A tyrosine on a surface loop, touched by both chains of the starting antibody Fv, marks this site on a bacterial mannose-6-phosphate isomerase type II C-terminal domain-containing protein. All structures here are predicted, and every outcome comes from scoring their interfaces, not from measurement.

Target: MRTVEKPWGRELWWAQTPAYVAKILQVKAGQRLSLQYHKEKLESMYFAAGSGTLILGAETKEIEPGLAVTIEPGTIHRIIASSDVTVFEVSTPQVEDVVRVEDAYGRTLDPPRAV

Starting design: VH: EVQLVESGGGLVQPGGSLRLSCAASGFTFSKFFMNWVRQAPGKGLEWVGEIISVANDYTTHYAESVKGRFTISRDDSKNSLYLQMNSLKTEDTAVYYCARLIRFLTREQREKYKTDPWGQGTTVTVSS VL: DIVMTQTPLSLSVTPGQPASISCKSSQSLYIYDDRNFLNWVLQKPGQSPQRLIYEHKYRDSGVPDRFSGSGSGTDFTLKISRVEAEDVGVYYCMQSDFPPTFGQGTKLEIK

Folding the sequences together gives this model.
């Protein structure tokens, strides 16, 4: 298991194979993840704890324990944490497949390299 | 009925400024990205820029040809989209359309949004 | 930016006959599971643009089933199985990745 530090919290990568990746996202209260989509990566998120708002396509969902969603390639999404949020994420293995709409639109931080 | 109605076009000299408005109705305006698209006389369509939703801090993006001169804004309480055009050039002469240009949806949402509105357009003429 | 190239740029069709318009992109528009960032837009004479087809193959509400879209990746086709007088106008393909870009347009006329 490896930890990847993020400005909004951290990711715990507890499985990585040629077929899939499994992570736990630990998002600190008040933080907002990137507004983004993927061109190939298929992922699902299970929200184990916390509250906030999930942007998913043209709609929003209230984050609460037990929320589960599948994010198909081409679907814009964003996590906005009101409290500390814990997410179990599984995905296909395209770990560098991200298009950041917010970052792509003139807010520039180089993305962290995978460790 | 989903509608977009532009206004504010007119004749302006090079170097001048003009502000366009777009009134939206028939959908929850605040949820959607909104776009400006223009069409120069006798030419095809050219994307000008977009403004994203309130949940994403109203970030804006622009075509390179207008970057630094045009500013897109919105007022969700009035269901209105705006285009502020400064330092206008003759090349900016066009019909300007506001459009939703829906994209990046879930598979399920795609079935909900089987129309995607364009306004009727407003004409901007930049000449001496 | 992704360049969109349409052929033909002009098309004259006898009513009741089929029509076909090609659109090619400079980069793949493929997402997954047979989805692509490709739309078709019609501008009828004196009117504003209206979307006809989204995600390369799905018709907008109210679009007749004589219109069909196909293709994947970099090559896309709009077909009209039986052209009617109301179909005249300029057809644009538009890619909806970022930034959105349009083809040059194909003018459809009735002869």
């Amino acid at each position: 298991m490896r930890t990847v530090e993020k400005p909004w919290g951290r990711e715990l990568w507890w499985a990585q194979t040629p077929a899939y990746v499994a992570k736990i996202l630990q998002v600190k209260a008040g933080q907002r993840l990137s507004l983004q989509y993927h061109k190939e990566k298929l992922e699902s998120m299970y929200f184990a704890a916390g509250s906030g708002t999930l942007i998913l396509g043209a709609e929003t969902k209230e984050i609460e324990p037990g929320l589960a969603v599948t994010i198909e390639p081409g679907t814009i999404h964003r996590i906005i944490a009101s409290s500390d949020v814990t997410v179990f994420e599984v995905s296909t293995p395209q770990v560098e497949d991200v298009v950041r709409v917010e970052d792509a639109y003139g807010r520039t931080l180089d993305p962290p390299r995978a460790v | 009925e989903v509608q977009l109605v532009e206004s504010g076009g007119g004749l302006v000299q090079p170097g001048g400024s003009l502000r366009l408005s777009c009134a939206a109705s028939g959908f929850t305006f605040s949820k959607f990205f909104m776009n400006w698209v223009r069409q120069a006389p006798g030419k095809g369509l050219e994307w000008v820029g977009e403004i994203i939703s309130v949940a994403n801090d109203y970030t804006t993006h622009y075509a390179e040809s207008v970057k630094g001169r045009f500013t897109i804004s919105r007022d969700d309480s009035k269901n209105s989209l705006y285009l502020q055009m400064n330092s206008l050039k003759t090349e900016d002469t066009a019909v300007y359309y506001c459009a939703r240009l829906i994209r990046f949806l879930t598979r399920e949402q795609r079935e909900k949004y089987k129309t995607d509105p364009w306004g009727q357009g407003t004409t901007v003429t930049v000449s001496s | 930016d992704i360049v969109m190239t349409q052929t033909p740029l002009s098309l004259s069709v006898t009513p009741g006959q089929p029509a076909s318009i090609s659109c090619k992109s400079s980069q793949s528009l493929y997402i997954y599971d047979d989805r692509n960032f490709l739309n078709w837009v019609l501008q009828k004479p004196g009117q504003s643009p209206q979307r006809l087809i989204y995600e390369h193959k799905y018709r907008d509400s109210g679009v007749p089933d004589r219109f069909s879209g196909s293709g994947s990746g970099t090559d896309f086709t709009l077909k009209i199985s039986r052209v009617e007088a109301e179909d005249v106008g300029v057809y644009y393909c538009m890619q909806s990745d970022f930034p959105p870009t349009f083809g040059q347009g194909t003018k459809l006329e009735i002869k």

Binder residues are marked VH or VL and numbered sequentially along each chain. Each trial mutates the working design, the best so far, and is compared with it.

## Trial 1: Peripheral residues

Q: What comes of changing VH phenylalanine 33 to tyrosine and VL arginine 35 to lysine?

A: The modelled interface deteriorates sharply. VH Phe33 only grazes target Leu35 and Ile76, as VL Arg35 does target Glu72 and Pro73. Such light contacts do not explain the loss, and the variant cannot be placed reliably. The start remains the working design.

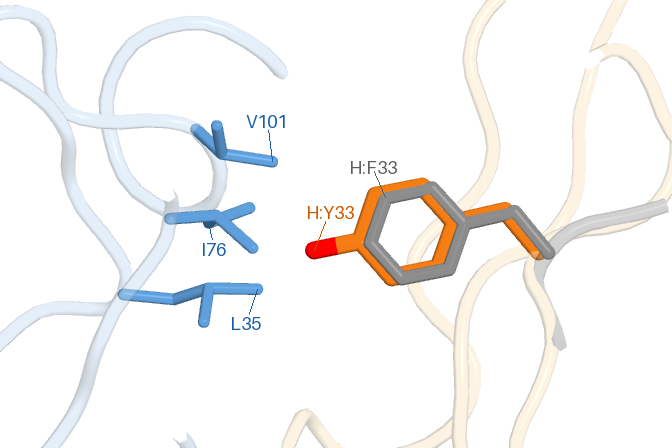
VH phenylalanine 33 to tyrosine on the earlier pose, with the old side chain gray, the new one orange, and target Leu35, Ile76 and Val101 blue. In every panel, a dashed line is a polar contact in that particular model; the description keeps to bonds found in a majority of the models.

## Trial 2: Branched side chains

Q: How do VH threonine 106 to isoleucine and VL isoleucine 31 to leucine fare?

A: The pair is far inferior by the score and is dropped. VH Thr106 rests against target Leu56, and VL Ile31 against target Pro73 and Gly74. Losing a hydroxyl or moving a branch may spoil the fit, but the new contacts are uncertain.

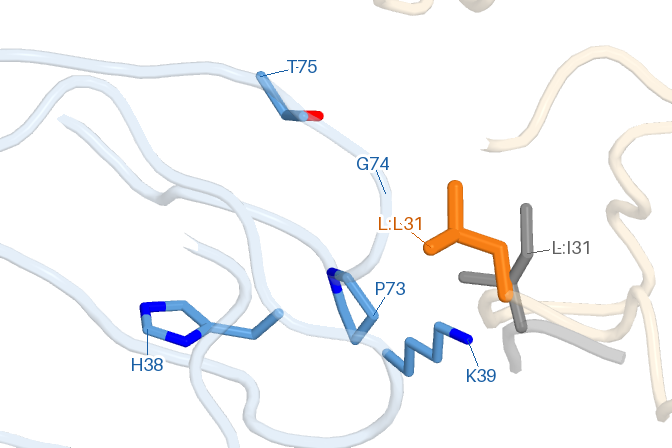
VL isoleucine 31 to leucine, overlaid near target Pro73 and Gly74.

## Trial 3: An arginine and two tyrosines

Q: What follows from VH arginine 107 to lysine, VH tyrosine 113 to leucine and VL tyrosine 32 to phenylalanine?

A: A large deterioration follows, so the working design stands. VH Arg107 forms a salt bridge with target Glu72, while VH Tyr113 and VL Tyr32 cover target Ala58 and Pro73 respectively. Lysine keeps the charge but may miss arginine's geometry; no dependable pose emerges to check this.

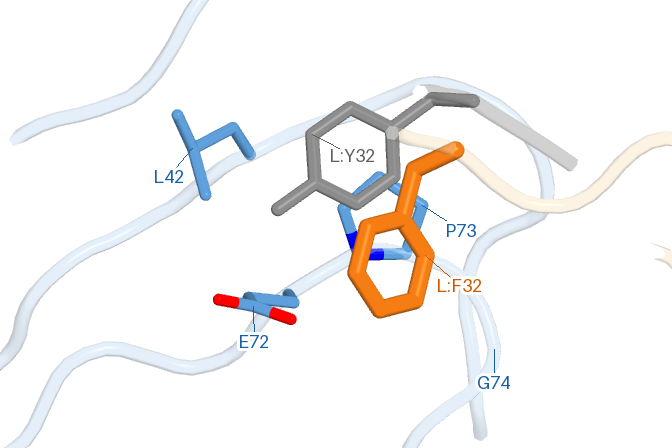
VL tyrosine 32 to phenylalanine, overlaid near target Glu72 and Pro73.

## Trial 4: Valines and a methionine

Q: What happens with VH phenylalanine 32 to valine, VH arginine 103 to valine and VH leucine 105 to methionine?

A: By the score this variant is much inferior, and it is set aside. Originally VH Phe32 lies against target Ala58, the VH Leu105 backbone hydrogen-bonds to target Thr75, and VH Arg103 lacks a consistent partner. Valine may be too short to replace the ring, though the variant's placement is unresolved.

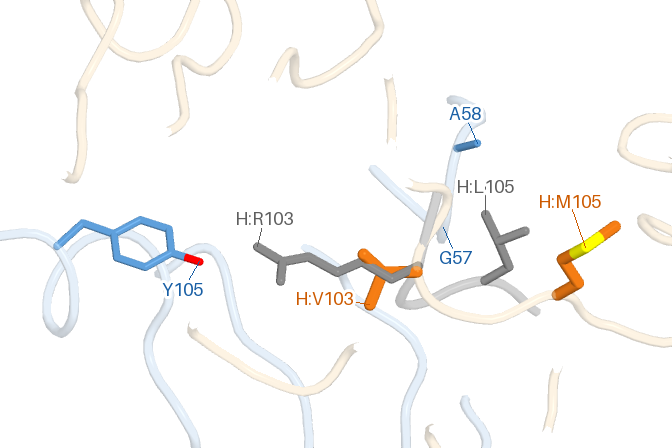
VH leucine 105 to methionine and arginine 103 to valine, overlaid near target Gly57, Ala58 and Tyr105.

## Trial 5: Rings for charges

Q: What is the effect of VH lysine 31 to phenylalanine with VL aspartate 97 to tyrosine?

A: The modelled interface deteriorates greatly, and neither is kept. VH Lys31 merely brushes target Ala58, but VL Asp97 hydrogen-bonds to target Tyr37. A bulky ring may be unable to reproduce that bond, an inference from the old contacts alone.

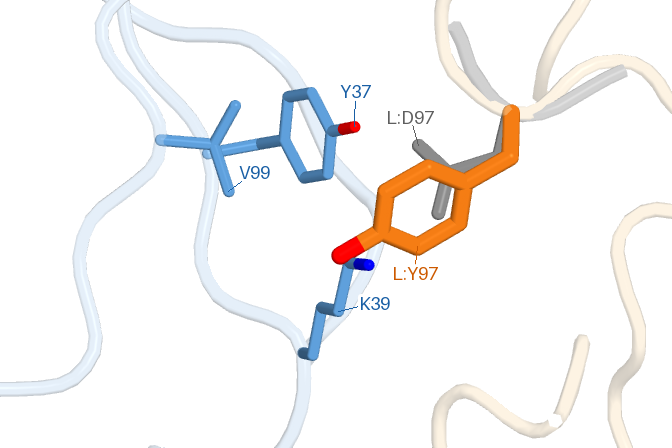
VL aspartate 97 to tyrosine, overlaid near target Tyr37 and Lys39.

## Trial 6: Smaller side chains

Q: How does the design respond to VH phenylalanine 33 to leucine and VH glutamine 109 to asparagine?

A: It becomes far inferior by the score, so both are discarded. VH Phe33 makes only glancing contact, whereas VH Gln109 hydrogen-bonds to the backbone of target Leu56 and Ala58. Asparagine, one carbon shorter, may not reach, although the prediction leaves its position unsettled.

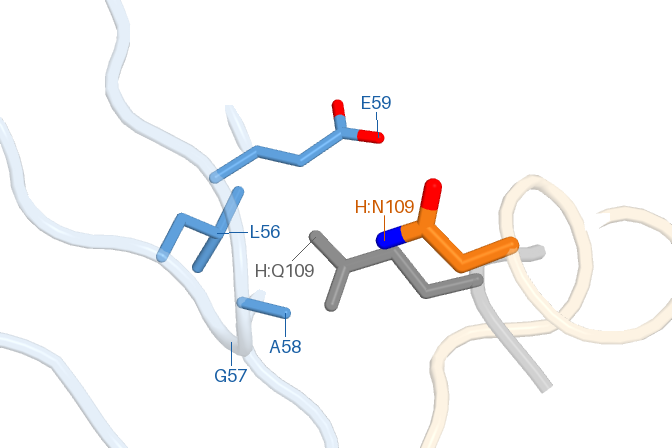
VH glutamine 109 to asparagine, overlaid near target Leu56, Ala58 and Glu59.

## Trial 7: Along CDR-H3

Q: What results from VH leucine 105 to glycine and VH lysine 112 to leucine?

A: The modelled interface deteriorates steeply, leaving the working design unchanged. Leucine cannot make the salt bridge from VH Lys112 to target Glu59, and glycine may loosen the backbone that bonds to target Thr75. No trustworthy pose shows either effect.

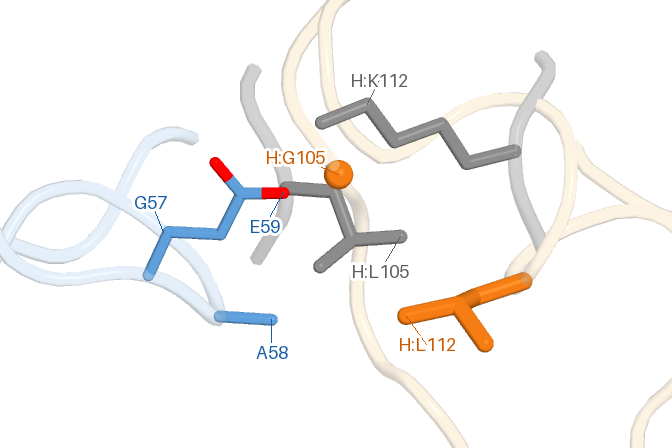
VH leucine 105 to glycine and lysine 112 to leucine, overlaid near target Gly57, Ala58 and Glu59.

## Trial 8: Redistributing charge

Q: Where do VH alanine 55 to glutamate, VH aspartate 57 to tyrosine and VH lysine 112 to tyrosine lead?

A: They give a design inferior by the score, which is not retained. VH Ala55 sits against target Ile55, while VH Asp57 and VH Lys112 pair with target Arg32 and Glu59 respectively. Removing these complementary charges is a plausible cause, but the new arrangement is unclear.

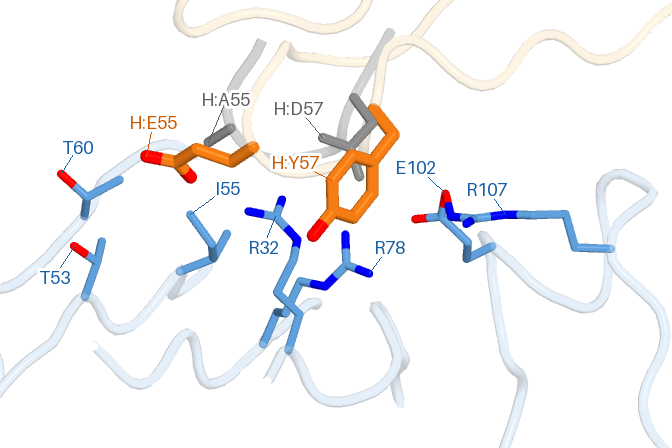
VH alanine 55 to glutamate and aspartate 57 to tyrosine, overlaid near target Arg32, Ile55 and Arg78.

## Trial 9: Histidine and arginine

Q: What about VH leucine 105 to histidine with VH lysine 112 to arginine?

A: The modelled interface deteriorates, and the working design stays. In principle both the backbone bond to target Thr75 and the salt bridge to target Glu59 could survive. With the variant's pose in doubt, the contacts offer no explanation.

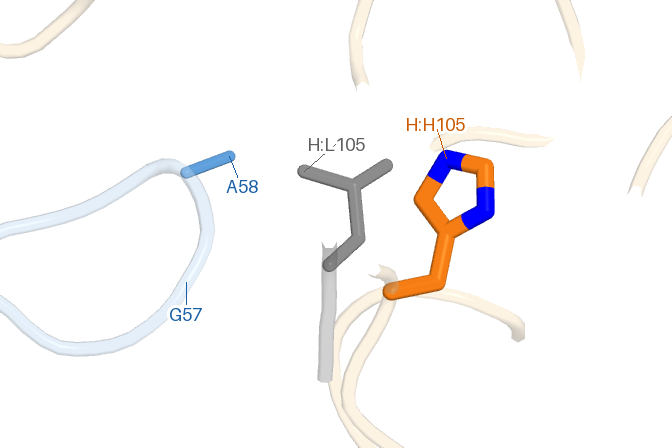
VH leucine 105 to histidine, beside target Gly57 and Ala58.

## Trial 10: Across the VH loops

Q: How do VH lysine 31 to phenylalanine, VH threonine 59 to tyrosine and VH glutamine 109 to asparagine perform?

A: Together they are greatly inferior by the score and go no further. They put at risk the hydrogen bonds from VH Thr59 to target Glu102 and from VH Gln109 to the target backbone. The predicted complex is too uncertain to show what remains.

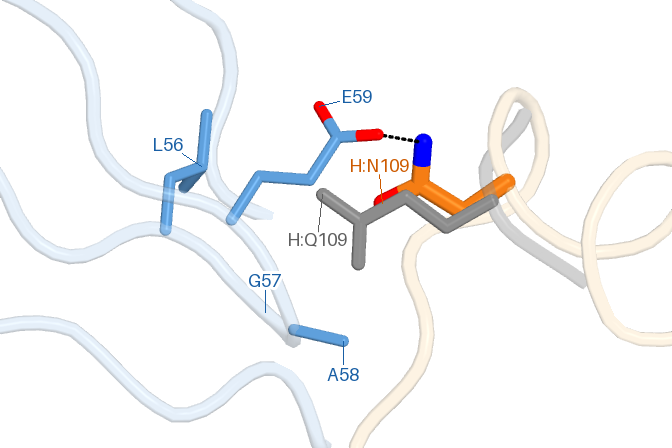
VH glutamine 109 to asparagine, beside target Leu56, Ala58 and Glu59.

## Trial 11: CDR-H3 and CDR-L1

Q: What do VH arginine 107 to phenylalanine, VL tyrosine 30 to leucine and VL tyrosine 32 to histidine do?

A: The modelled interface deteriorates severely, and all are dropped. Phenylalanine cannot form a salt bridge with target Glu72, and histidine may cover target Pro73 less well than VL Tyr32. VL Tyr30 only skims target Lys39. No clear pose separates these possibilities.

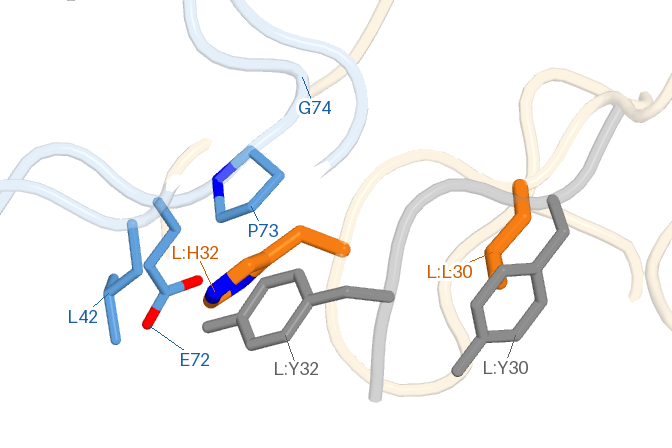
VL tyrosine 32 to histidine and tyrosine 30 to leucine, overlaid near target Glu72 and Pro73.

## Trial 12: Polar replacements

Q: What comes of VH threonine 59 to histidine, VH phenylalanine 104 to serine and VH threonine 106 to asparagine?

A: The modelled interface improves greatly, and this becomes the working design. VH Phe104 lay against target Tyr37 and Ile76. Serine still touches target Ile76 and hydrogen-bonds to the backbone of target Gly74 and Ile76, while its own backbone bonds to that of target Ala58. VH Asn106 keeps threonine's contact with target Leu56 and adds hydrogen bonds to target Thr75 and the backbone of target Thr70 and Glu72. VH His59 preserves the bond to target Glu102 and also leans on it.

Elsewhere, VH Phe33 settles against target Leu35 and VH Arg110 gains a salt bridge with target Glu72, while VH Gln109 loses some packing. Small polar groups probably suit the target's exposed backbone, but no single mutation can be credited.

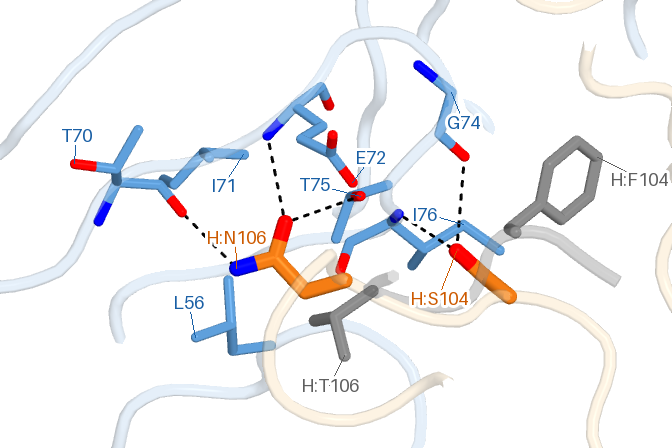
VH phenylalanine 104 to serine and threonine 106 to asparagine, beside target Thr70, Glu72, Gly74, Thr75 and Ile76.

## Trial 13: An imidazole and a hydroxyl

Q: How do VH glutamine 109 to histidine and VL phenylalanine 37 to tyrosine fare?

A: The variant is far inferior by the score and is not adopted. VH His109 touches target Leu56 and Glu59 but lacks glutamine's bonds to the target backbone. VL Tyr37 meets target Gly74 as phenylalanine did. Bonds from VH Ser104 to target Ala58 and VL Arg35 to target Pro73 also vanish, suggesting a wider disturbance.

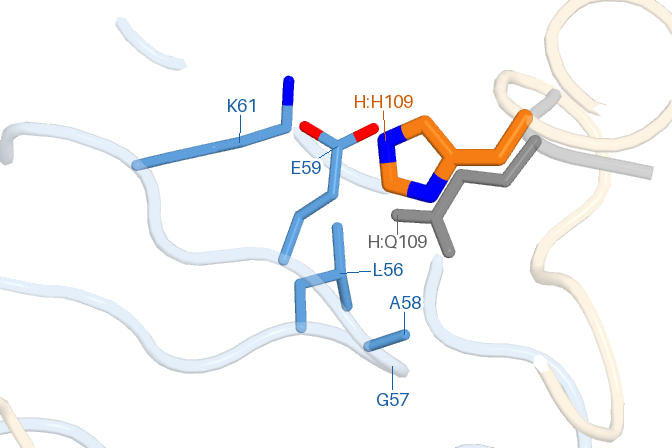
VH glutamine 109 to histidine, beside target Leu56, Ala58 and Glu59.

## Trial 14: Side-chain length

Q: What follows from VH isoleucine 52 to methionine and VH glutamate 108 to aspartate?

A: The result is superior by the score, and both are carried forward. VH Ile52 hardly reached target Ile55 and Arg78, whereas the longer, flexible methionine nestles against target Leu35. VH Trp47 and VH His61 now press on target Tyr105, and VH Glu50 hydrogen-bonds to it, though VH His59 stops leaning on target Glu102. VH Asp108 trades a faint contact with target Leu56 for a place near the like-charged target Glu59. The new packing presumably outweighs that repulsion.

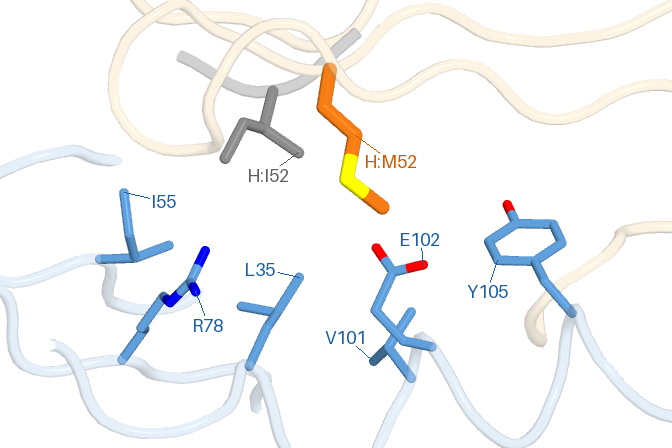
VH isoleucine 52 to methionine, with target Leu35, Ile55, Arg78 and Tyr105.

## Trial 15: Charges on both chains

Q: What happens with VH lysine 31 to alanine, VH serine 104 to lysine and VL aspartate 97 to phenylalanine?

A: The modelled interface deteriorates sharply, so the working design holds. VH Lys104 gains a salt bridge with target Glu72 but forfeits serine's bonds to the target backbone. VL Phe97 touches target Tyr37 without the former hydrogen bond, and VH Ala31 keeps little of lysine's contact with target Thr60. The pose shifts and the newly gained contacts with target Tyr105 disappear, losses the salt bridge apparently cannot offset.

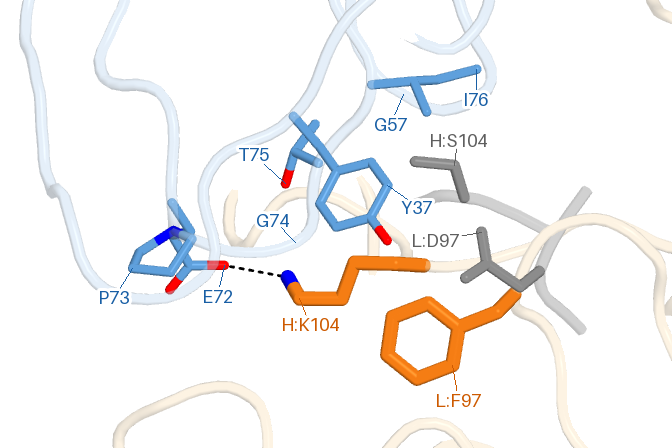
VH serine 104 to lysine and VL aspartate 97 to phenylalanine, with target Tyr37, Glu72 and Gly74.

## Trial 16: CDR-H2 and CDR-H3

Q: What results from VH alanine 55 to tyrosine, VH asparagine 56 to arginine and VH glutamine 109 to asparagine?

A: This combination is much inferior by the score and is discarded. Tyrosine may crowd target Ile55, where VH Ala55 fits, and arginine may repel target Arg78, the hydrogen-bond partner of VH Asn56. The shorter amide may again miss the target backbone. Without a credible pose, these remain conjectures.

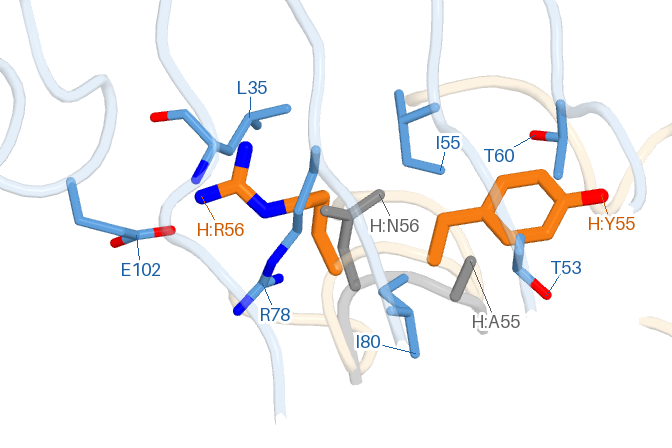
VH asparagine 56 to arginine and alanine 55 to tyrosine, overlaid near target Ile55 and Arg78.

## What the predictions favor

The best design is that of trial 14, far superior to the start by the score and with a confidently predicted interface. Its new residues, all in VH, are Met52, His59, Ser104, Asn106 and Asp108.

Final design: VH: EVQLVESGGGLVQPGGSLRLSCAASGFTFSKFFMNWVRQAPGKGLEWVGEIMSVANDYHTHYAESVKGRFTISRDDSKNSLYLQMNSLKTEDTAVYYCARLIRSLNRDQREKYKTDPWGQGTTVTVSS VL: DIVMTQTPLSLSVTPGQPASISCKSSQSLYIYDDRNFLNWVLQKPGQSPQRLIYEHKYRDSGVPDRFSGSGSGTDFTLKISRVEAEDVGVYYCMQSDFPPTFGQGTKLEIK

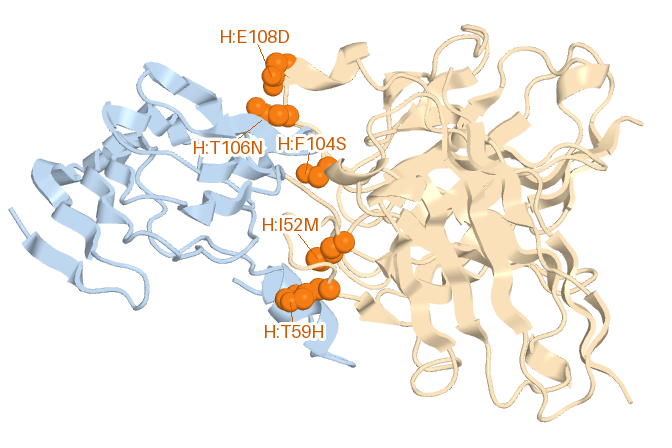
The whole final complex, with the target pale blue, the binder pale orange and side chains that differ from the start as orange spheres.

The predictions favor a CDR-H3 that hydrogen-bonds to the target backbone, with small polar side chains at VH 104 and 106 and glutamine's reach at VH 109. Around it they favor complementary charges: VH Arg107, VH Arg110 and VL Arg35 by target Glu72, VH Lys112 by target Glu59, and VH Asp57 by target Arg32. Short polar VH Asn56 and VL Asp97 suit target Arg78 and Tyr37 respectively.

Nonpolar and aromatic surfaces complete the modelled fit: VH Phe33 and Met52 on target Leu35, VH Trp47 and His61 on target Tyr105, and VL Ile31 and Tyr32 on target Pro73. Because mutations come in groups, each preference is an inference. On that basis, the predictions disfavor bulk at VH 55 or 104, rings at VL 97, replacing VH Gln109, and giving up the salt bridges.